Q: What kind of surface does the binder cover on this ester cyclase from Actinomycetota?

A: It is a patch of helices and loops, rich in methionine, proline and glycine, with a few polar and charged residues. The structures and binding changes described here all come from computer predictions rather than experimental observation.

Q: The target sequence is: MSDYKALVQEMFRAIAAGGDVDAAVDRYLAEDFVEHEEIPGMDNTRDTPRQLFTMMQTAISDFHVDVHDLIQEGDKVVARVSFVGTHTDEFMGIPARGNPVSINAIDVLQFRGDQCVAHWGVMDMADALAQMGAGPPA

The starting minibinder, 93 residues long, is: DDDDELEEEIKEVEKEERKVASKVSMLKMEFVFQKELYEMYKEEAKNSDNPEEYEPYIKRAEEAIKRLKKRIKDAEKELKEVRKKLEKLRKKQ

Predicted structure:
């Protein structure tokens, strides 16, 4: 029986600060991987998570993923996580203020063997913007 | 030999193509995000007792959008040039 929850934890550890995102994508995401989360300007291949995690590593110091819940049913894992660190370089055009950030997300990952073949997800970007100090002070 | 050198050149240009494609994607994502920030600031200003408080943020988003349009155009041109080079190299195989 396959324990895809362990693979999800390994994948998230591999993209943390200091990790090699290109190597992690090649190892854990299948060549026919489909990204079902619609992200403007990006395609539906494994290049999308490659670009997103590279961006997060660049903009967020001590970037890491806190895994809160992992639920496996069949070949899918649902992960409740936070993308965590300190905002120290430009992110999505927002200048860094050195604020701590914790971006909550729900991810659904489908596996075939030891590789992920599909991802669906949502991120709480409104809360992330507030944490980064985007907009007028209250 | 000559086949090995061509294969290595193709791999190097493939790496460059990925870098430039990534730049285009990141700029486009940033462009859409700035448009969303612009719309958010406009809506919050409508609902605010002091809408003028939002003017610096609206202006900043507008200026960012204008600069990103040019940067996207330039990056798309660069991507097209790299892809032409790669196409020519692959025809030599």
């Amino acid at each position: 029986m396959s324990d895809y929850k362990a693979l999800v934890q390994e994948m998230f550890r591999a993209i943390a600060a200091g990790g090699d995102v290109d190597a992690a994508v090649d190892r854990y995401l299948a060549e026919d991987f489909v990204e079902h989360e619609e992200i403007p300007g990006m395609d539906n291949t494994r290049d999308t998570p490659r670009q997103l995690f590279t961006m997060m590593q660049t903009a967020i110091s001590d970037f890491h993923v806190d895994v809160h819940d992992l639920i496996q049913e069949g070949d899918k894992v649902v992960a409740r996580v936070s993308f965590v660190g300190t905002h120290t370089d430009e992110f999505m055009g927002i200048p860094a203020r050195g604020n701590p950030v914790s971006i909550n997300a729900i991810d659904v990952l489908q596996f075939r063997g030891d590789q992920c073949v599909a991802h669906w997800g949502v991120m709480d970007m409104a809360d992330a913007l507030a944490q980064m100090g985007a907009g007028p002070p209250a | 030999d000559d086949d090995d050198e061509l294969e290595e050149e193709i791999k190097e240009v493939e790496k460059e193509e990925r870098k430039v494609a990534s730049k285009v994607s990141m700029l486009k994502m940033e462009f859409v995000f700035q448009k969303e920030l612009y719309e958010m600031y406009k809506e919050e200003a409508k609902n605010s007792d002091n809408p003028e408080e939002y003017e610096p943020y609206i202006k900043r988003a507008e200026e960012a959008i204008k600069r990103l349009k040019k940067r996207i155009k330039d990056a798309e041109k660069e991507l097209k040039e790299v892809r032409k080079k790669l196409e020519k190299l692959r025809k030599k195989q």

How is each mutant judged?

A: It is ranked against the working design, the best one so far, from which it is made. The starting design has no reliably predicted placement on the target. Residues belong to the binder unless I call them the target's.

Q: What does Glu30Ser do in the first helix?

A: It ranks far better and becomes the working design. The binder now has a credible placement, with Ser30 against target Met92. There are no trustworthy earlier contacts to compare, but a small, neutral side chain plausibly suits this greasy neighbour better than a long, charged one.

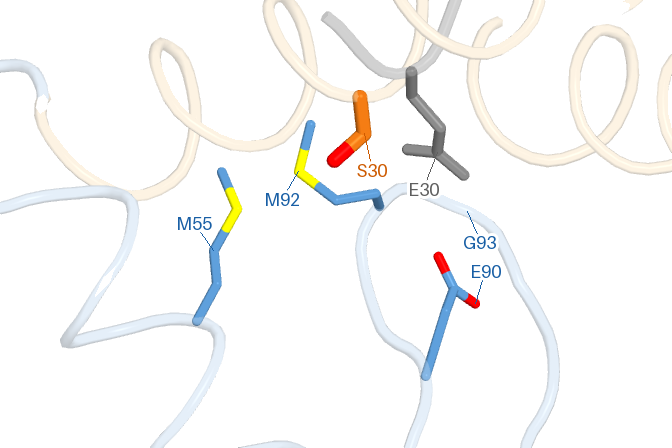
Glu30Ser is shown with the old side chain in gray, the new one in orange, and target Met55, Glu90, Met92 and Gly93 in blue. In every panel, a dashed line is a polar contact in that particular model; some don't hold up in repeat predictions, and the text doesn't count them.

Q: What about Met26Ile with Lys28Arg, on the same helix?

A: The pair ranks worse. Ile26 touches target Gln51, Thr54 and Met55, as methionine does, and neither residue at 28 has a steady partner. Elsewhere, Met29 gains target Ile39, while Arg60 loses its hydrogen bond to the backbone of target Gly133. Neither swap can be blamed individually.

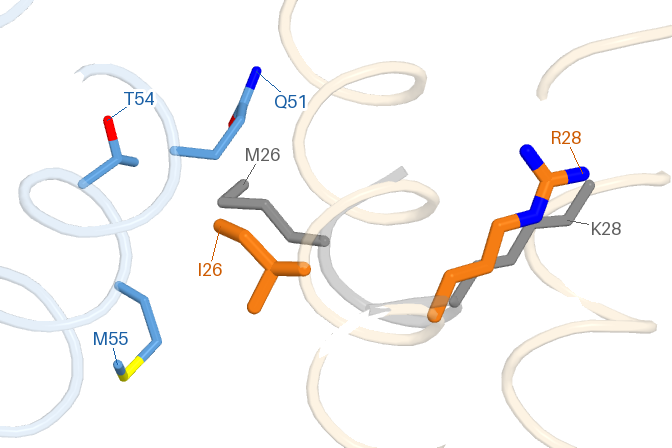
Met26Ile and Lys28Arg are shown with target Gln51, Thr54 and Met55.

Q: How does Glu55Lys fare in the second helix?

A: It ranks about level, so the working design stays. Neither side chain engages the target steadily, which may be why reversing the charge matters little, although Arg67 loses a hydrogen bond to the backbone of target Gly93.

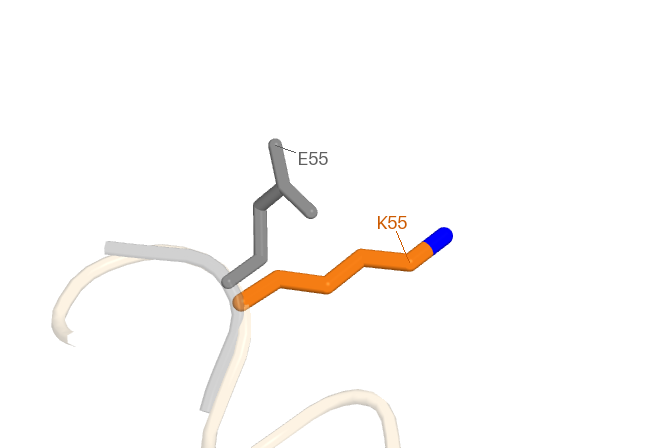
Glu55Lys is shown with no target residue near enough to draw.

Q: And Glu36Pro, in the first helix?

A: That mutant ranks far worse. Glu36 rests against target Pro40, but with proline the binder can no longer be placed reliably. Proline lacks the backbone hydrogen needed for helical hydrogen bonding, so it probably distorts this helix.

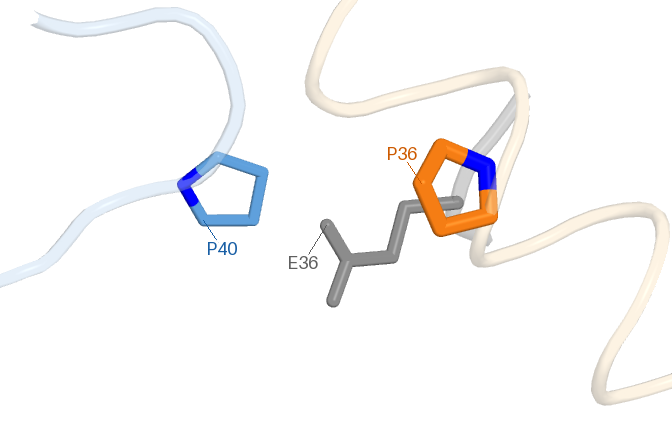
Glu36Pro is overlaid on the earlier design's pose, beside target Pro40.

Q: What happens with Arg18Gln and Met26Ile, both in the first helix?

A: Together they rank better, and both join Ser30 in the working design. Position 18 has no lasting contact either way, and Ile26 retains target Gln51, Thr54 and Met55. The hydrogen bond to target Gln51 passes from Ser25 to Ser22, Ser25 nestles against that glutamine instead, and Met29 reaches target Ile39. Since Met26Ile also appears in a losing pair, it cannot take the credit alone.

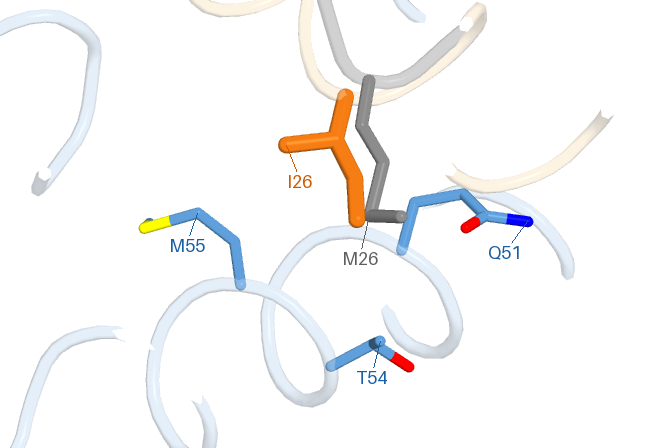
Met26Ile is shown with target Gln51, Thr54 and Met55.

Q: Further along that helix, what do Met29Tyr and Val32Tyr do?

A: They rank worse. Met29 lies among target Ile39, Met42, Leu52, Met55 and Met92; tyrosine keeps these and adds target Pro40. Tyr32, like valine, meets target Pro40 and Gly41. Despite some gains elsewhere, Ser25, Ile26 and Phe33 lose their packing with target Gln51, Thr54 and Pro40 respectively, suggesting that the added bulk displaces neighbours.

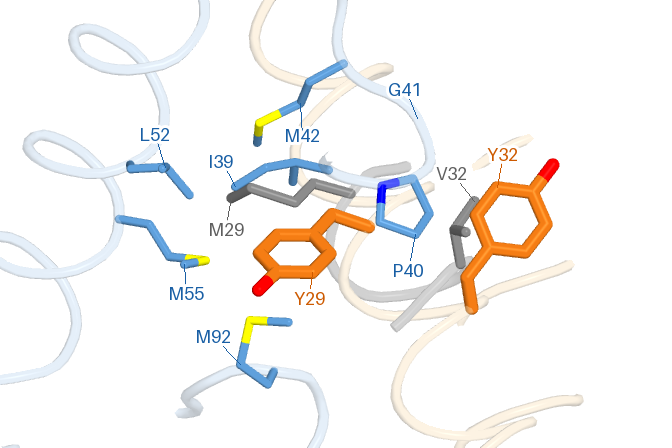
Met29Tyr and Val32Tyr appear with target Ile39, Pro40, Gly41, Met42, Leu52, Met55 and Met92.

Q: What about Met29Tyr alone?

A: It ranks far worse. Tyrosine again adds target Pro40, and the same neighbouring contacts disappear. Flexible methionine seems to fit this hydrophobic cluster in a way that a rigid ring with a polar tip cannot. Touching more residues need not mean fitting better.

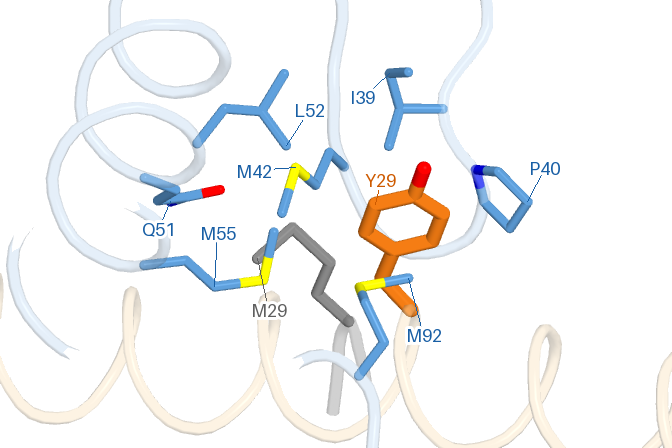
Met29Tyr is shown among target Ile39, Pro40, Met42, Gln51, Leu52, Met55 and Met92.

Q: And if Ser22Ala accompanies Met29Tyr?

A: This mutant also ranks far worse. Alanine has no hydroxyl, so the hydrogen bond from position 22 to target Gln51 goes. Tyr29 gains target Pro40 but loses target Leu52, and Val32 leaves target Gly41. Because Met29Tyr is so damaging alone, the cost of Ser22Ala is unclear.

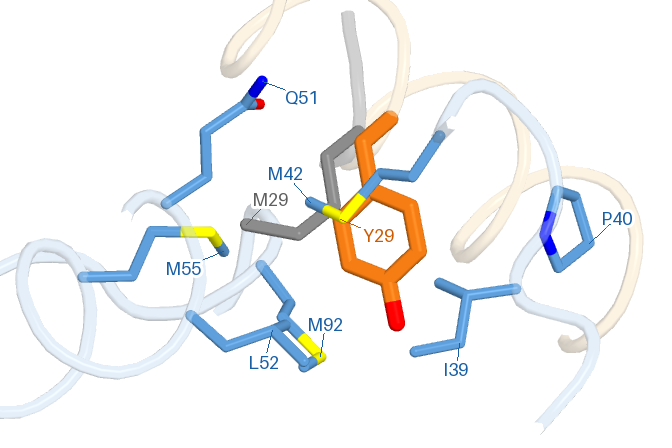
Met29Tyr appears with target Ile39, Pro40, Met42, Gln51, Leu52, Met55 and Met92.

Q: How does Ala21Arg do in the first helix?

A: Far worse than the working design. Alanine has no steady contact, whereas arginine forms a salt bridge with target Asp47. However, Ser22 and Ser25 both let go of target Gln51, and Ile26 loses target Thr54. The new charge pair apparently does not make up for that disruption.

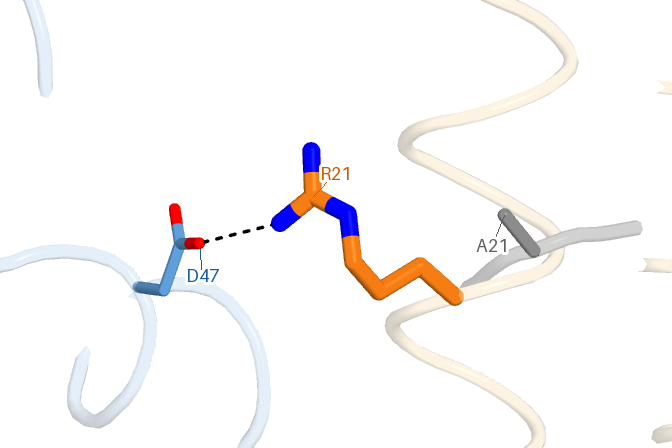
Ala21Arg is shown with target Asp47.

Q: What about Ser25Asn, one turn along?

A: It ranks worse. Serine sits against target Gln51, which asparagine only grazes. Met29 also loses target Ile39, and Phe33 loses target Pro40, so even a modestly larger side chain may unsettle the helix's fit.

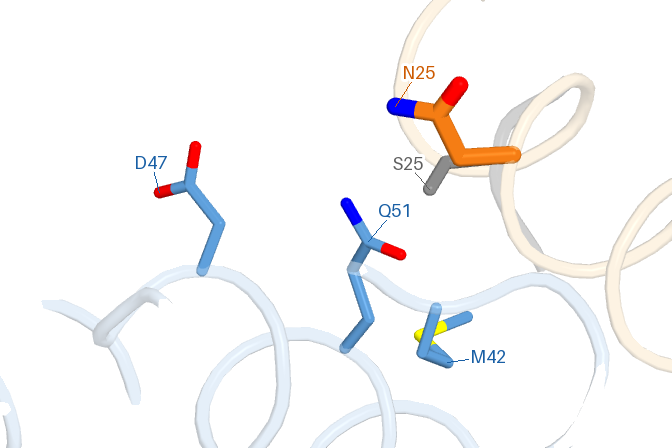
Ser25Asn is shown with target Met42, Asp47 and Gln51.

Q: What comes of Phe33Tyr and Tyr54Phe, one in each helix?

A: The mutant ranks far worse. Phe33 contacts target Pro40, Met92, Met125 and Leu129, but tyrosine keeps only the methionines, and other contacts along the first helix rearrange. Position 54 stays on target Pro136. A hydroxyl in the nonpolar surroundings of 33 is the likelier problem, though the pair does not isolate it.

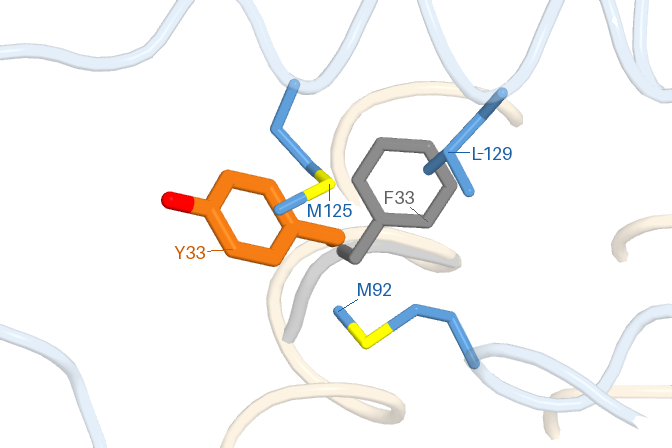
Phe33Tyr is shown with target Met92, Met125 and Leu129, with the old binder overlaid on the new pose.

Q: And Val32Tyr with Asn50Arg?

A: That combination ranks worse. Position 32 keeps target Pro40 and Gly41, while position 50, in the binder's loop, makes no stable contact before or after. Phe33 loses target Pro40, which may contribute.

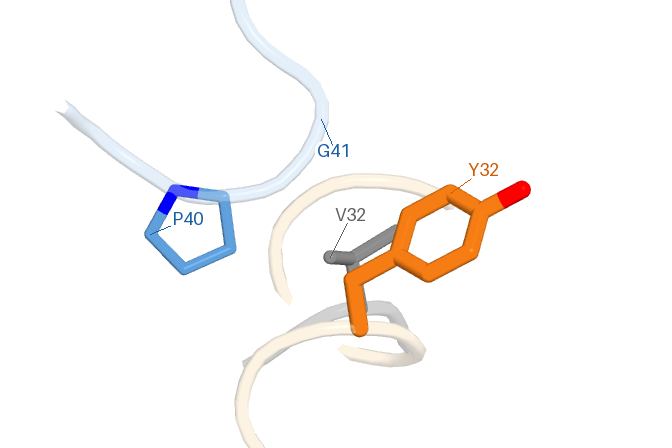
Val32Tyr is shown beside target Pro40 and Gly41.

Q: In the second helix, what do Glu53Met and Tyr57Gln do?

A: They rank worse. Position 53 moves from target Pro136 to Pro137. Tyr57 lies along target Ala134, Gly135 and Pro136, whereas glutamine hydrogen bonds to that glycine's backbone and touches both prolines. Tyr54 also slides to target Pro137, and Arg60 loses its bond to target Gly133. The target's tail seems less well seated this way.

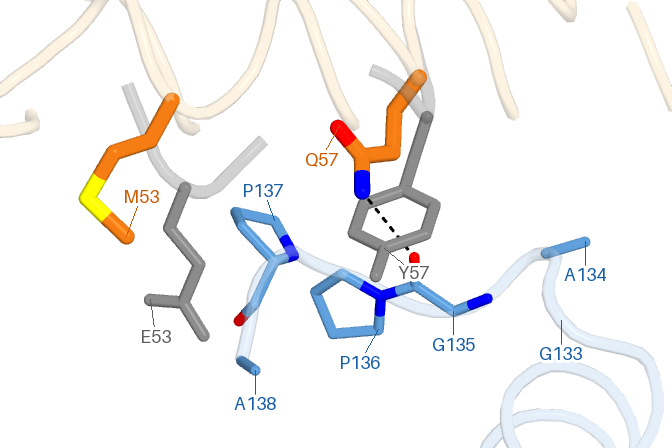
Tyr57Gln and Glu53Met are shown with the target stretch from Gly133 to Ala138.

Q: How does Val32Tyr fare by itself?

A: It ranks worse. Both side chains touch target Pro40 and Gly41, and the contacts do not explain the drop. The effects are not simply additive either, since Met29Tyr does less harm with this swap than alone.

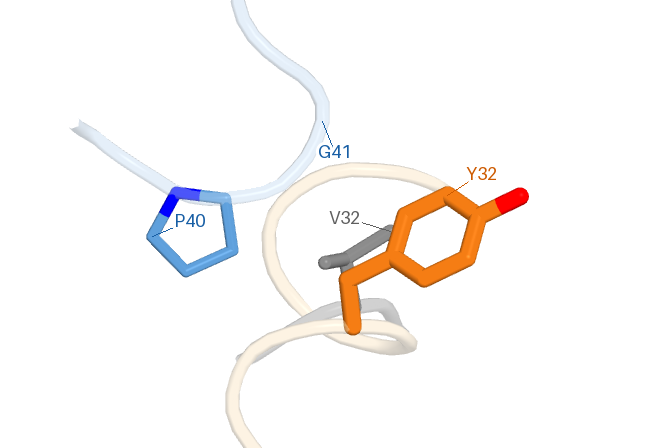
Val32Tyr appears with target Pro40 and Gly41.

Q: What about Leu37Met in the first helix with Tyr54Lys in the second?

A: The result is a far worse ranking. Position 37 trades target Leu129 for target Ala126, and Lys54 gives up tyrosine's contact with target Pro136. The whole binder shifts, gaining contacts with target Gly93, Ile94 and Pro95 while losing some at Ser25, Ile26 and Met29. Either original residue, or both, may help set its position.

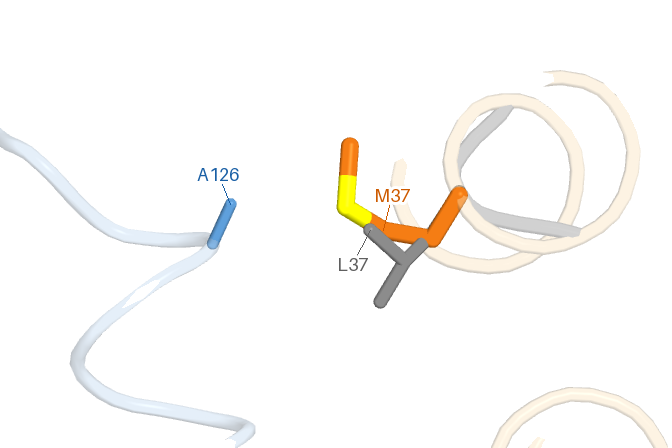
Leu37Met is shown with target Ala126, with the old binder overlaid on the new pose.

Q: What do Ile26Lys and Phe33Trp do together?

A: They rank far worse. Lysine loses isoleucine's contacts with target Gln51 and Thr54 and merely brushes target Met55. Tryptophan adds target Ile39 and a hydrogen bond to the backbone of target Pro40, but loses target Leu129. Ser22 and Ser25 also lose their contacts with target Gln51. Charge at 26, bulk at 33, or both could be responsible.

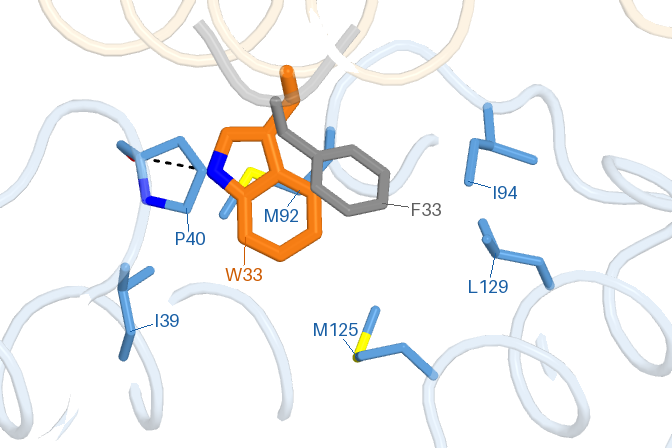
Phe33Trp is shown among target Ile39, Pro40, Met92, Ile94, Met125 and Leu129.

Q: And Tyr57His, in the second helix?

A: It ranks worse. Like glutamine, histidine loses target Ala134, gains target Pro137 and hydrogen bonds to the backbone of target Gly135. Again Tyr54 leaves target Pro136 and Arg60 loses its bond to target Gly133. Tyrosine's broad ring appears to support this loop better than either smaller polar replacement.

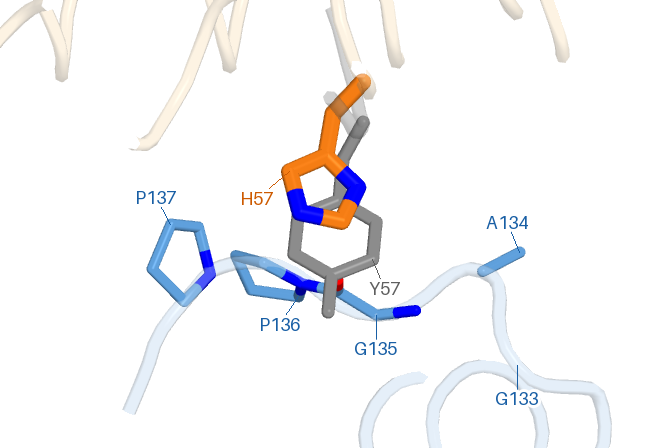
Tyr57His is shown with target Gly133, Ala134, Gly135, Pro136 and Pro137.

Q: Which design is best overall?

A: The one carrying Glu30Ser, Arg18Gln and Met26Ile, which ranks far better than the start and has a confidently predicted interface. Its sequence is: DDDDELEEEIKEVEKEEQKVASKVSILKMSFVFQKELYEMYKEEAKNSDNPEEYEPYIKRAEEAIKRLKKRIKDAEKELKEVRKKLEKLRKKQ

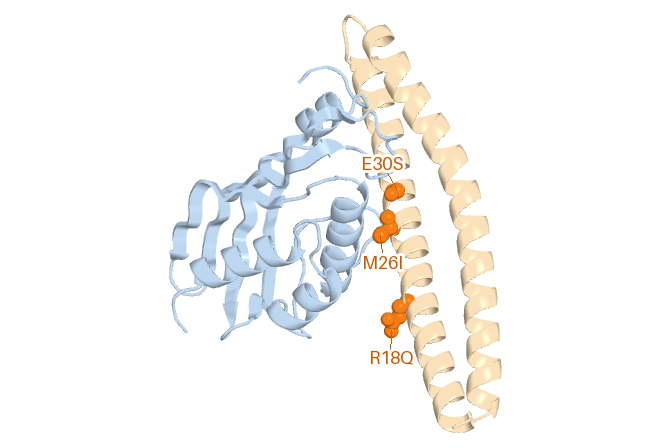
The whole final complex has the target in pale blue, the binder in pale orange, and side chains that differ from the start as orange spheres.

Q: What does this target want from a binder?

A: The predictions favor a closely fitted hydrophobic face on the first helix. Flexible Met29 sits among target Ile39, Met42, Leu52, Met55 and Met92, and Phe33 spans target Pro40, Met92, Met125 and Leu129. Aliphatic Ile26, Val32 and Leu37 flank them. Small, neutral serine is preferred at 30, beside target Met92, and at 25, beside target Gln51, which also hydrogen bonds to Ser22.

On the second helix, they favor aromatic Tyr54 and Tyr57 against the loop around target Pro136. In the model, Gln34, Tyr41 and Arg60 add hydrogen bonds to the target's backbone and Arg71 pairs with target Glu90, though no swap tests these directly.

They disfavor glutamate at 30, proline at 36, tyrosine at 29 or 32, and smaller polar residues at 57. Enlarging Phe33 also looks risky, though that evidence comes only from paired swaps. Above all, they favor preserving the fit of neighbouring residues over adding a salt bridge or hydrogen bond that disturbs it.